# Nanobody design against ribosomal protein uL30

This site on the large ribosomal subunit protein uL30, from the Terrabacteria group, posed a problem of mixed chemistry. A β-strand rich in glutamates lay beside aliphatic side chains and an arginine-bearing helix, so a binder had to cover nonpolar surface without stranding charges of either sign.

Target sequence: MSETQAGTLRITLVRSTIGRPADQGRTVASLGLRKLHSSVERPDNPSIRGMVTKIRHLLEVEELPAVAQPKTKRGAKKTDGAVRSDA

Starting nanobody (VHH): QVQLVETGGGLVQAGGSLRLSCAASGSTSSIRRYGWFRQAPGKEREFVATISWSGYITYYADSVKGRFTISRDNGKNMVYLQMHSLKPEDTAIYYCAADSSYVIRPYFSYAYWGQGTQVTVSS

Modelled complex:
């Protein structure tokens, strides 16, 4: 039965990296974030979550749902909600 | 601990406008998102709007899109809900909520809640 595909994280840089340890700036760059208040979409997986967690004080994160599930057989419905967070 | 106090509720005719305010006090530096919820008599509390701490991420319930605007004032720990084109079905107690998660989840429970302010829209 369906393993739902992992969703997507939309990651927004909300604080400047200026004046912060260089490893934080490298992590921001590795996520693809280039400017304050810019956003990127990345797959929701443990590697991305790890980078996000490391610099969470600089970020705001949206959990975008996976593609809608047209066939939840037996009428069971996914609860609105939690993408399971490893945090 | 965080305390939230809503103001601005009242009686307004259909088609009218109202602005709700929410003042946050206490350990407010930990707050990463705010929300507005509402509850009509005999109904479950429902989501209205969310704003992230930065103000860059907002969410609205479909029933209020285009009519309500959530905003915040960084310098004053204030959150606002500007309501236009009010309808009788908008009648409810409106609650301000806040949470510390940097992950913006509009439908999840919030850690902190105000006591609510009544909005009544007459036809």
């Amino acid at each position: 039965m369906s393993e739902t595909q992992a969703g997507t994280l939309r990651i927004t840089l909300v604080r400047s990296t200026i004046g912060r340890p260089a490893d934080q700036g490298r992590t921001v760059a590795s996520l693809g974030l280039r400017k304050l208040h810019s956003s990127v979409e990345r797959p929701d997986n443990p590697s991305i979550r790890g980078m996000v967690t490391k610099i969470r004080h600089l970020l705001e994160v949206e959990e975008l749902p996976a593609v809608a599930q047209p066939k939840t057989k037996r009428g069971a419905k996914k609860t609105d909600g939690a993408v399971r967070s490893d945090a | 601990q965080v305390q939230l106090v809503e103001t601005g509720g009242g009686l307004v005719q259909a088609g009218g406008s109202l602005r709700l305010s929410c003042a946050a006090s206490g350990s407010t530096s930990s707050i990463r998102r705010y929300g507005w919820f509402r509850q009509a008599p005999g109904k479950e509390r429902e989501f209205v709007a969310t704003i992230s701490w930065s103000g860059y991420i907002t969410y609205y319930a479909d029933s209020v899109k285009g009519r309500f605007t959530i905003s915040r004032d960084n310098g004053k720990n204030m959150v606002y809900l500007q309501m236009h084109s009010l309808k009788p079905e908008d009648t409810a107690i409106y609650y301000c909520a806040a949470d510390s998660s940097y992950v913006i989840r509009p439908y999840f429970s919030y850690a902190y809640w105000g006591q609510g302010t009544q909005v009544t829209v007459s036809s």

Residues are numbered sequentially along each chain, not by an antibody scheme. All structures and effects on binding described here were computed, and none was measured experimentally.

At the start, the binder's CDR2 gathered around target Glu60 and Glu62, while CDR3 paired with the backbone of target Val61 and formed a salt bridge to Glu63. Each round introduced substitutions into the baseline, meaning the best design up to that point.

## Round 1: I57Q/V103T

I57Q/V103T was predicted to diminish binding greatly. Binder Ile57 in CDR2 had rested against target Glu60 and Glu62, and Val103 in CDR3 against target Glu63. The variant had no reliable pose. Polar replacements may have been poorer partners for the glutamates' methylene groups, but their effects could not be separated.

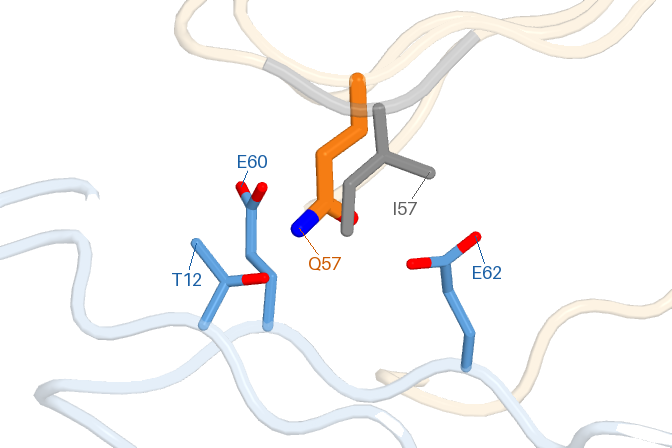
I57Q laid onto the earlier pose near target Thr12, Glu60 and Glu62, with the old side chain gray, the new one orange and target residues blue. Only one of the repeated predictions is pictured each time, with dashes for its possible hydrogen bonds; the text follows the consensus of the predictions, so the two can differ.

## Round 2: R32S/I57Y/Y102D

With R32S/I57Y/Y102D, the modelled interface deteriorated sharply. Binder Arg32 in CDR1 had hydrogen-bonded to the backbone of target Arg56 and Leu59, while Tyr102 in CDR3 had covered target Val52, Arg56 and Val61. Replacing that ring with a small carboxylate plausibly hurt, although the variant could not be placed with confidence.

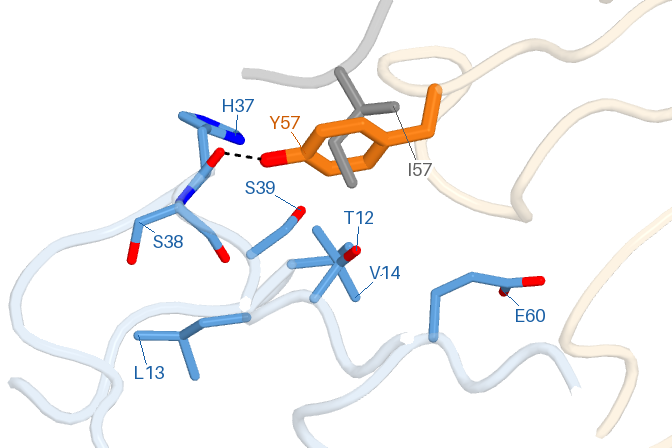
I57Y among target residues including Thr12, Val14, His37 and Glu60.

## Round 3: S109E

S109E was predicted to boost binding and became the baseline. Neither serine nor glutamate at this CDR3 position touched the target consistently. The pose shifted, but direct contacts did not explain the gain.

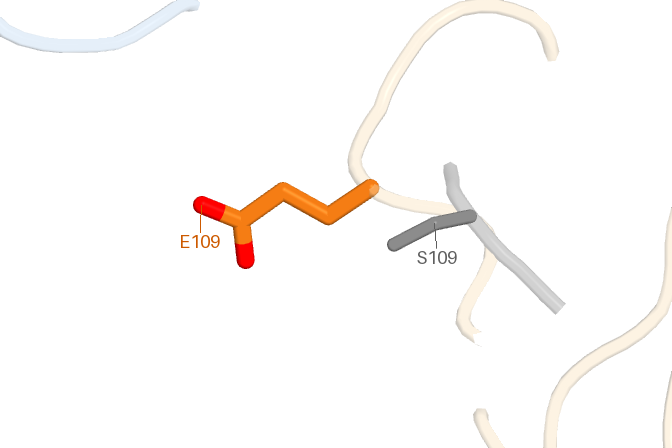
S109E, with no target residue close enough to be drawn.

## Round 4: W53K/T58Q/F108D

The modelled interface deteriorated severely under W53K/T58Q/F108D. In CDR2, Lys53 kept the backbone hydrogen bond to target Glu60 but lost tryptophan's contact with target Arg15, perhaps through charge repulsion. Binder positions 58 and 108 had no stable contacts before or after. The pose moved and binder Tyr102 lost its hold on target Val61, and new hydrogen bonds to target Arg10 and Thr53 apparently did not compensate.

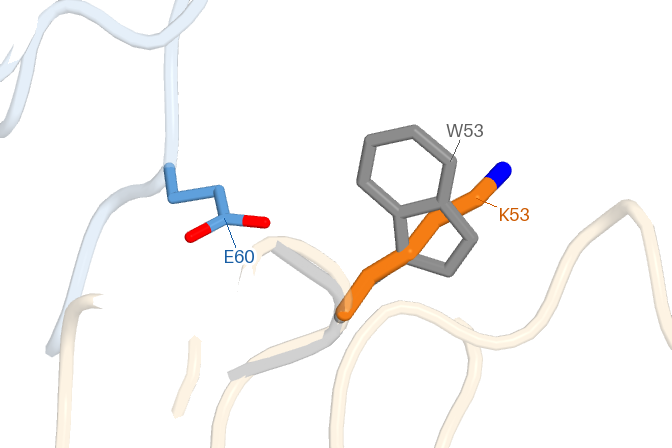
W53K beside target Glu60, with the old binder laid onto the new pose.

## Round 5: S54E/Y59I

S54E/Y59I, both in CDR2, greatly diminished predicted binding. Binder Ser54 had touched target Val14 and hydrogen-bonded to Glu60, while binder Tyr59 had hydrogen-bonded to target Glu62. No dependable pose emerged. Removing both hydroxyls and bringing a carboxylate toward Glu60 probably suited this acidic strand poorly.

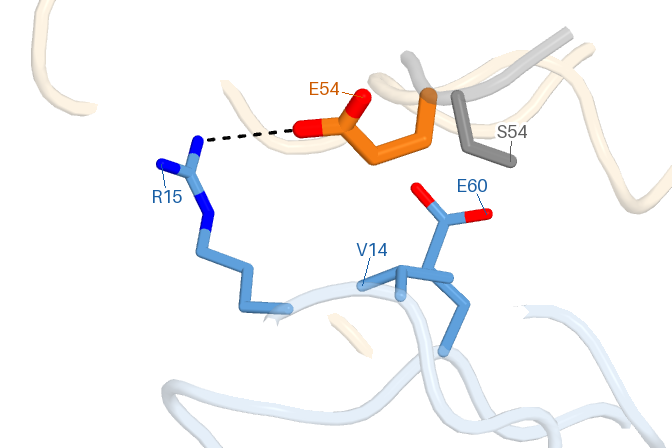
S54E with target Val14, Arg15 and Glu60.

## Round 6: S54T/Y59R/P106A

After S54T/Y59R/P106A, the modelled interface deteriorated steeply, leaving the binder's placement uncertain. Threonine and arginine could in principle still donate hydrogen bonds to target Glu60 and Glu62, so shape may have mattered. Binder Pro106 had made no lasting contact, but its replacement could also have loosened CDR3.

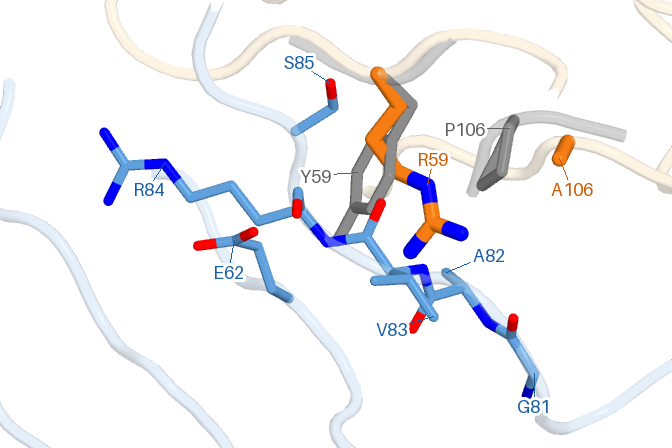
Y59R/P106A laid onto the earlier pose, with target Glu62 and Gly81 through Ser85.

## Round 7: S52P/T58D/P106K

S52P/T58D/P106K was predicted to diminish binding severely, and its pose was unresolved. Of the replaced binder residues, only Ser52 in CDR2 had engaged the target steadily, touching and hydrogen-bonding to Glu60. Proline cannot donate that bond and might have distorted the loop, though either new charge could have contributed.

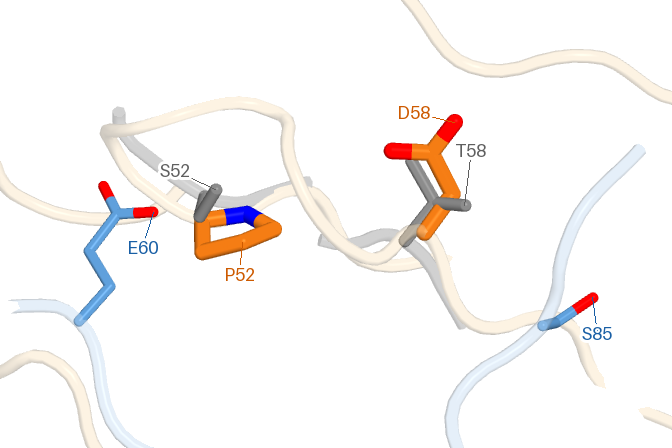
S52P/T58D laid onto the earlier pose, with target Glu60 and Ser85.

## Round 8: Y59M/F108E

Y59M/F108E made the modelled interface deteriorate. Binder Met59 still lay against target Glu62 but lacked tyrosine's hydrogen bond, a possible cause of the decline. Position 108 in CDR3 remained without a steady partner. The pose shifted, bringing binder Arg105 into packing contact with target Glu63.

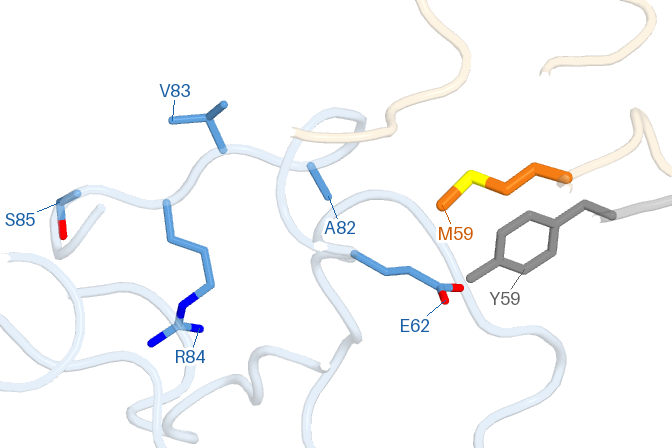
Y59M near target Glu62 and Ala82 through Ser85.

## Round 9: T58A/Y59F/I104S

Predicted binding diminished sharply with T58A/Y59F/I104S, and no trustworthy pose remained. Binder Phe59 lacked the hydroxyl that had bonded to target Glu62. In CDR3, Ile104 had touched target Glu60 and paired with the Val61 backbone, and serine may have supported that strand-like arrangement less well. Binder Thr58 had held no steady contact.

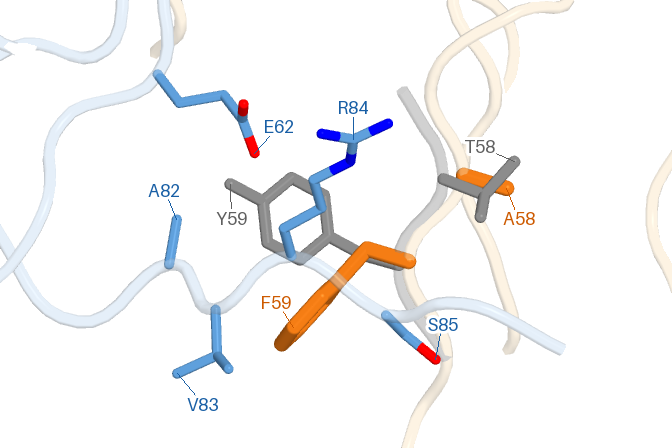
Y59F/T58A laid onto the earlier pose, with target Glu62 and Ala82 through Ser85.

## Round 10: Y56M/V103I

With Y56M/V103I, the modelled interface improved, and both substitutions joined S109E in the baseline. In CDR2, Met56 gave up tyrosine's hydrogen bond to target His37 but nestled against both His37 and Thr12. Binder Ile103 retained valine's contact with target Glu63. Better nonpolar fit at either position could have accounted for the gain.

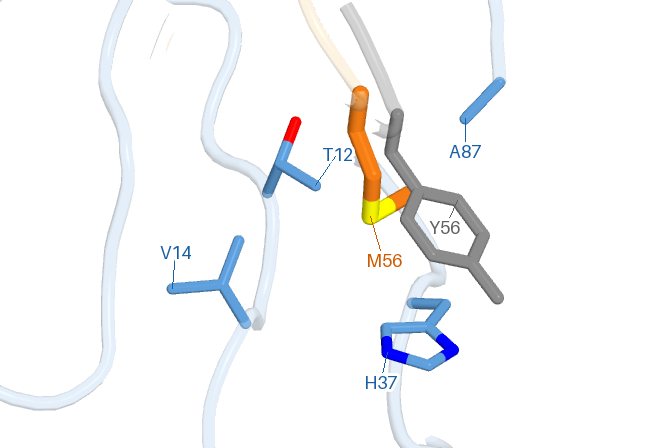
Y56M with target Thr12, Val14, His37 and Ala87.

## Round 11: M56H/T58Q

M56H/T58Q was predicted to diminish binding. Binder His56 touched target His37 but no longer reached Thr12, perhaps because a ring adapts less readily than methionine. In this baseline, binder Thr58 had hydrogen-bonded to target Ser85 through both backbone and side chain, and Gln58 kept only the backbone bond. Either loss might have mattered.

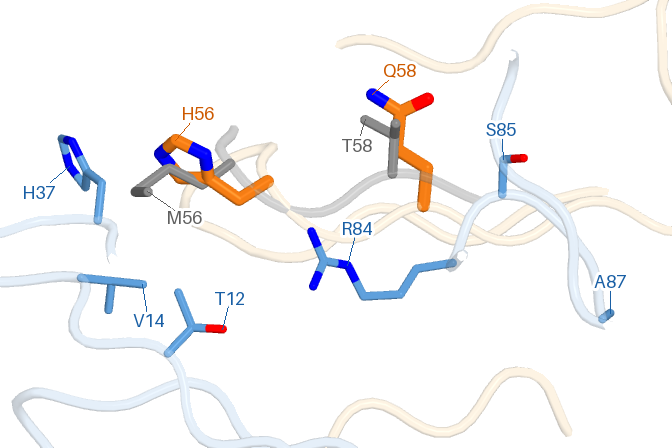
M56H/T58Q with target residues including Thr12, His37 and Ser85.

## Round 12: R32G/I57R/Y102D

R32G/I57R/Y102D caused a large deterioration in the modelled interface, with no credible placement. Binder Arg32 had bonded to the backbone of target Leu59, and Tyr102 had bridged the target's helix and strand. Arginine in place of binder Ile57 offered a positive charge near target Glu60 and Glu62, but any attraction was evidently insufficient in this combination.

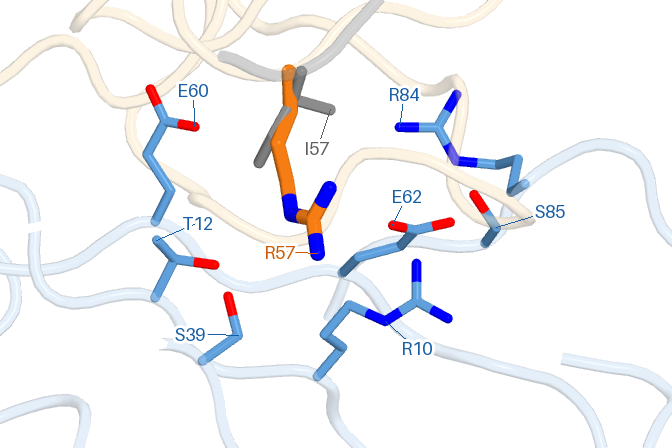
I57R among target residues including Arg10, Thr12, Glu60 and Glu62.

## Round 13: W53N/I103Y/F108G

W53N/I103Y/F108G boosted predicted binding, and all three substitutions entered the baseline. Where binder Ile103 had touched only target Glu63, Tyr103 also reached Leu9, Arg49, Val52 and Val61. Binder Asn53 merely grazed target Glu60, giving up the backbone bond and the Arg15 contact, and position 108 still had no steady partner.

Elsewhere, binder Arg105 escaped the like charge of target Arg49, while binder Arg32 lost its backbone bond and approached target Arg56. Binder Tyr102 traded its bond to the target's Val61 backbone for one to the Arg56 backbone, and binder Met56 reached target Val14. The broad aromatic packing was a plausible source of the gain, but it was not tested alone.

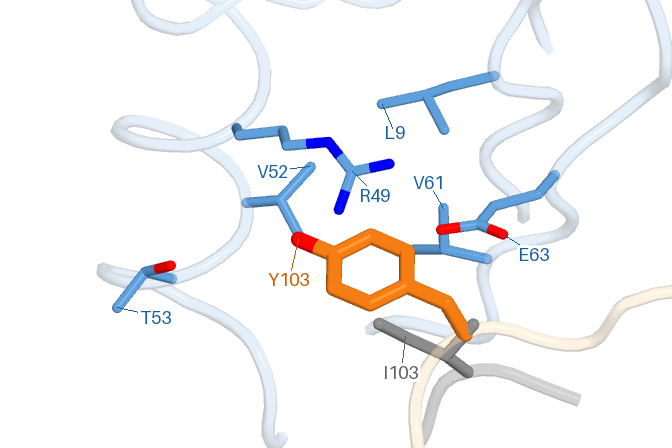
I103Y with target Leu9, Arg49, Val52, Thr53, Val61 and Glu63.

## Round 14: Y59W/I104V

Under Y59W/I104V, the modelled interface deteriorated greatly. Binder Trp59 preserved the hydrogen bond and packing with target Glu62 and additionally touched Leu64. Binder Val104 kept the backbone pairing with target Val61 and Glu63 but lost isoleucine's contact with Glu62. These modest changes did not explain so large a decline.

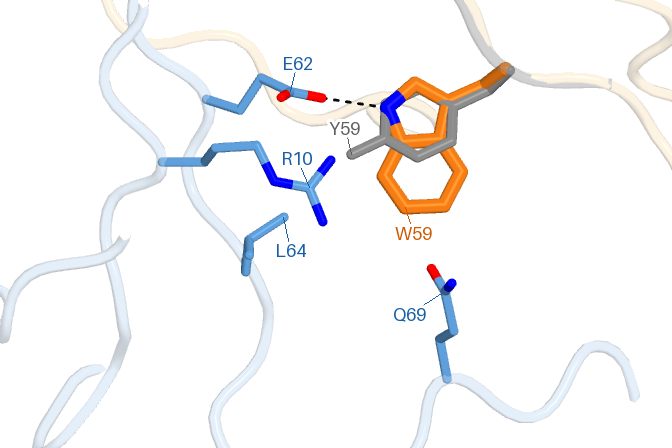
Y59W near target Arg10, Glu62, Leu64 and Gln69, with the old binder laid onto the new pose.

## Round 15: S54N

S54N was predicted to diminish binding sharply. Binder Asn54 still touched target Val14 and kept the backbone bond to Glu60, but its side chain now lay against that glutamate without hydrogen-bonding, and the pose shifted. This isolated change suggested that serine's short hydroxyl met the carboxylate in a geometry the longer amide could not reproduce.

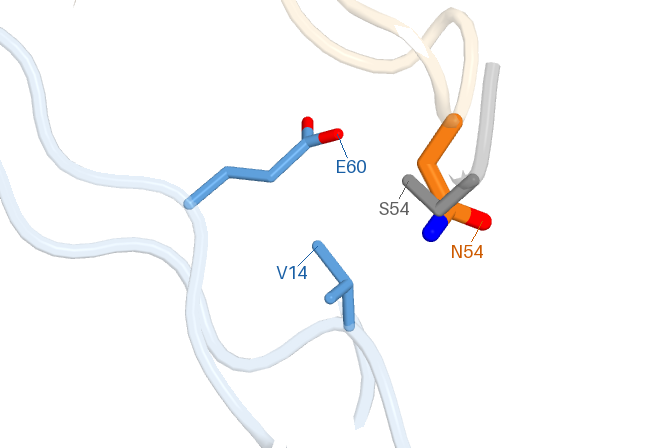
S54N beside target Val14 and Glu60.

## Round 16: T58M/Y59L

The modelled interface deteriorated with T58M/Y59L. Binder Leu59 only brushed target Glu62, without tyrosine's hydrogen bond, and Met58 lost threonine's faint contact with target Ala87. The weakened Glu62 interaction seemed the likelier cause, although the substitutions were not separated.

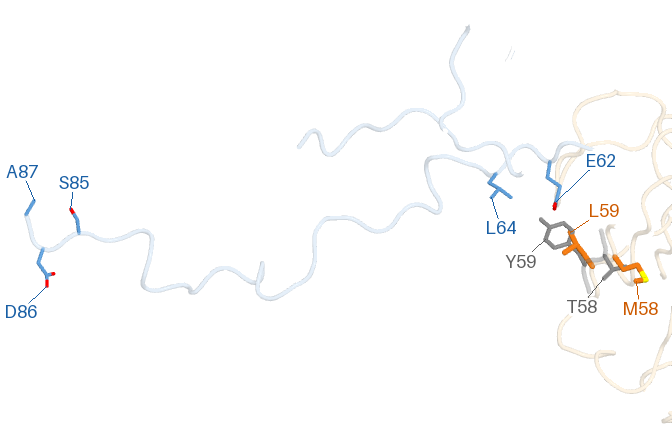
Y59L/T58M with target Glu62, Leu64 and Ser85 through Ala87.

## The final design and what the target wants

The best design came from round 13 and carried W53N/Y56M/V103Y/F108G/S109E relative to the start. Its interface was modelled with confidence, and its predicted binding was far better than that of the starting nanobody.

Final sequence: QVQLVETGGGLVQAGGSLRLSCAASGSTSSIRRYGWFRQAPGKEREFVATISNSGMITYYADSVKGRFTISRDNGKNMVYLQMHSLKPEDTAIYYCAADSSYYIRPYGEYAYWGQGTQVTVSS

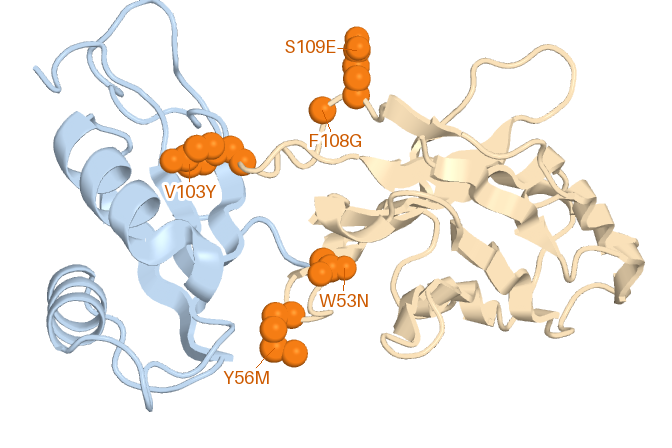
The whole final complex, with the target pale blue, the binder pale orange and side chains that differ from the start as orange spheres.

The predictions favored a binder that held the target strand from Glu60 to Glu63 with both CDR2 and CDR3. In CDR2, that meant small hydroxyl donors at Ser52 and Ser54 for target Glu60, an aliphatic Ile57 across Glu60 and Glu62, and Tyr59 offering both ring and hydroxyl to Glu62. Flexible, nonpolar Met56 suited the patch at target Val14 and His37. Of these preferences, only Ser54 was tested in isolation.

In CDR3, the favored arrangement placed aromatic Tyr102 and Tyr103 across the target's helix and strand, with Ile104 pairing along the strand backbone and Arg105 forming a salt bridge to target Glu63. Glu109 helped for reasons the contacts left unclear, while the binder's rings at positions 53 and 108 were dispensable in the final combination.

The predictions argued against enlarging binder Ser54 or replacing Tyr59. They also disfavored combinations that put proline at binder position 52, polar or charged groups at 57, aspartate at 102 or a smaller side chain at 104. Positive charge at 53, 57 or 59 never accompanied an improvement, which suggested that this acidic strand was better served by well-placed hydroxyls and close packing.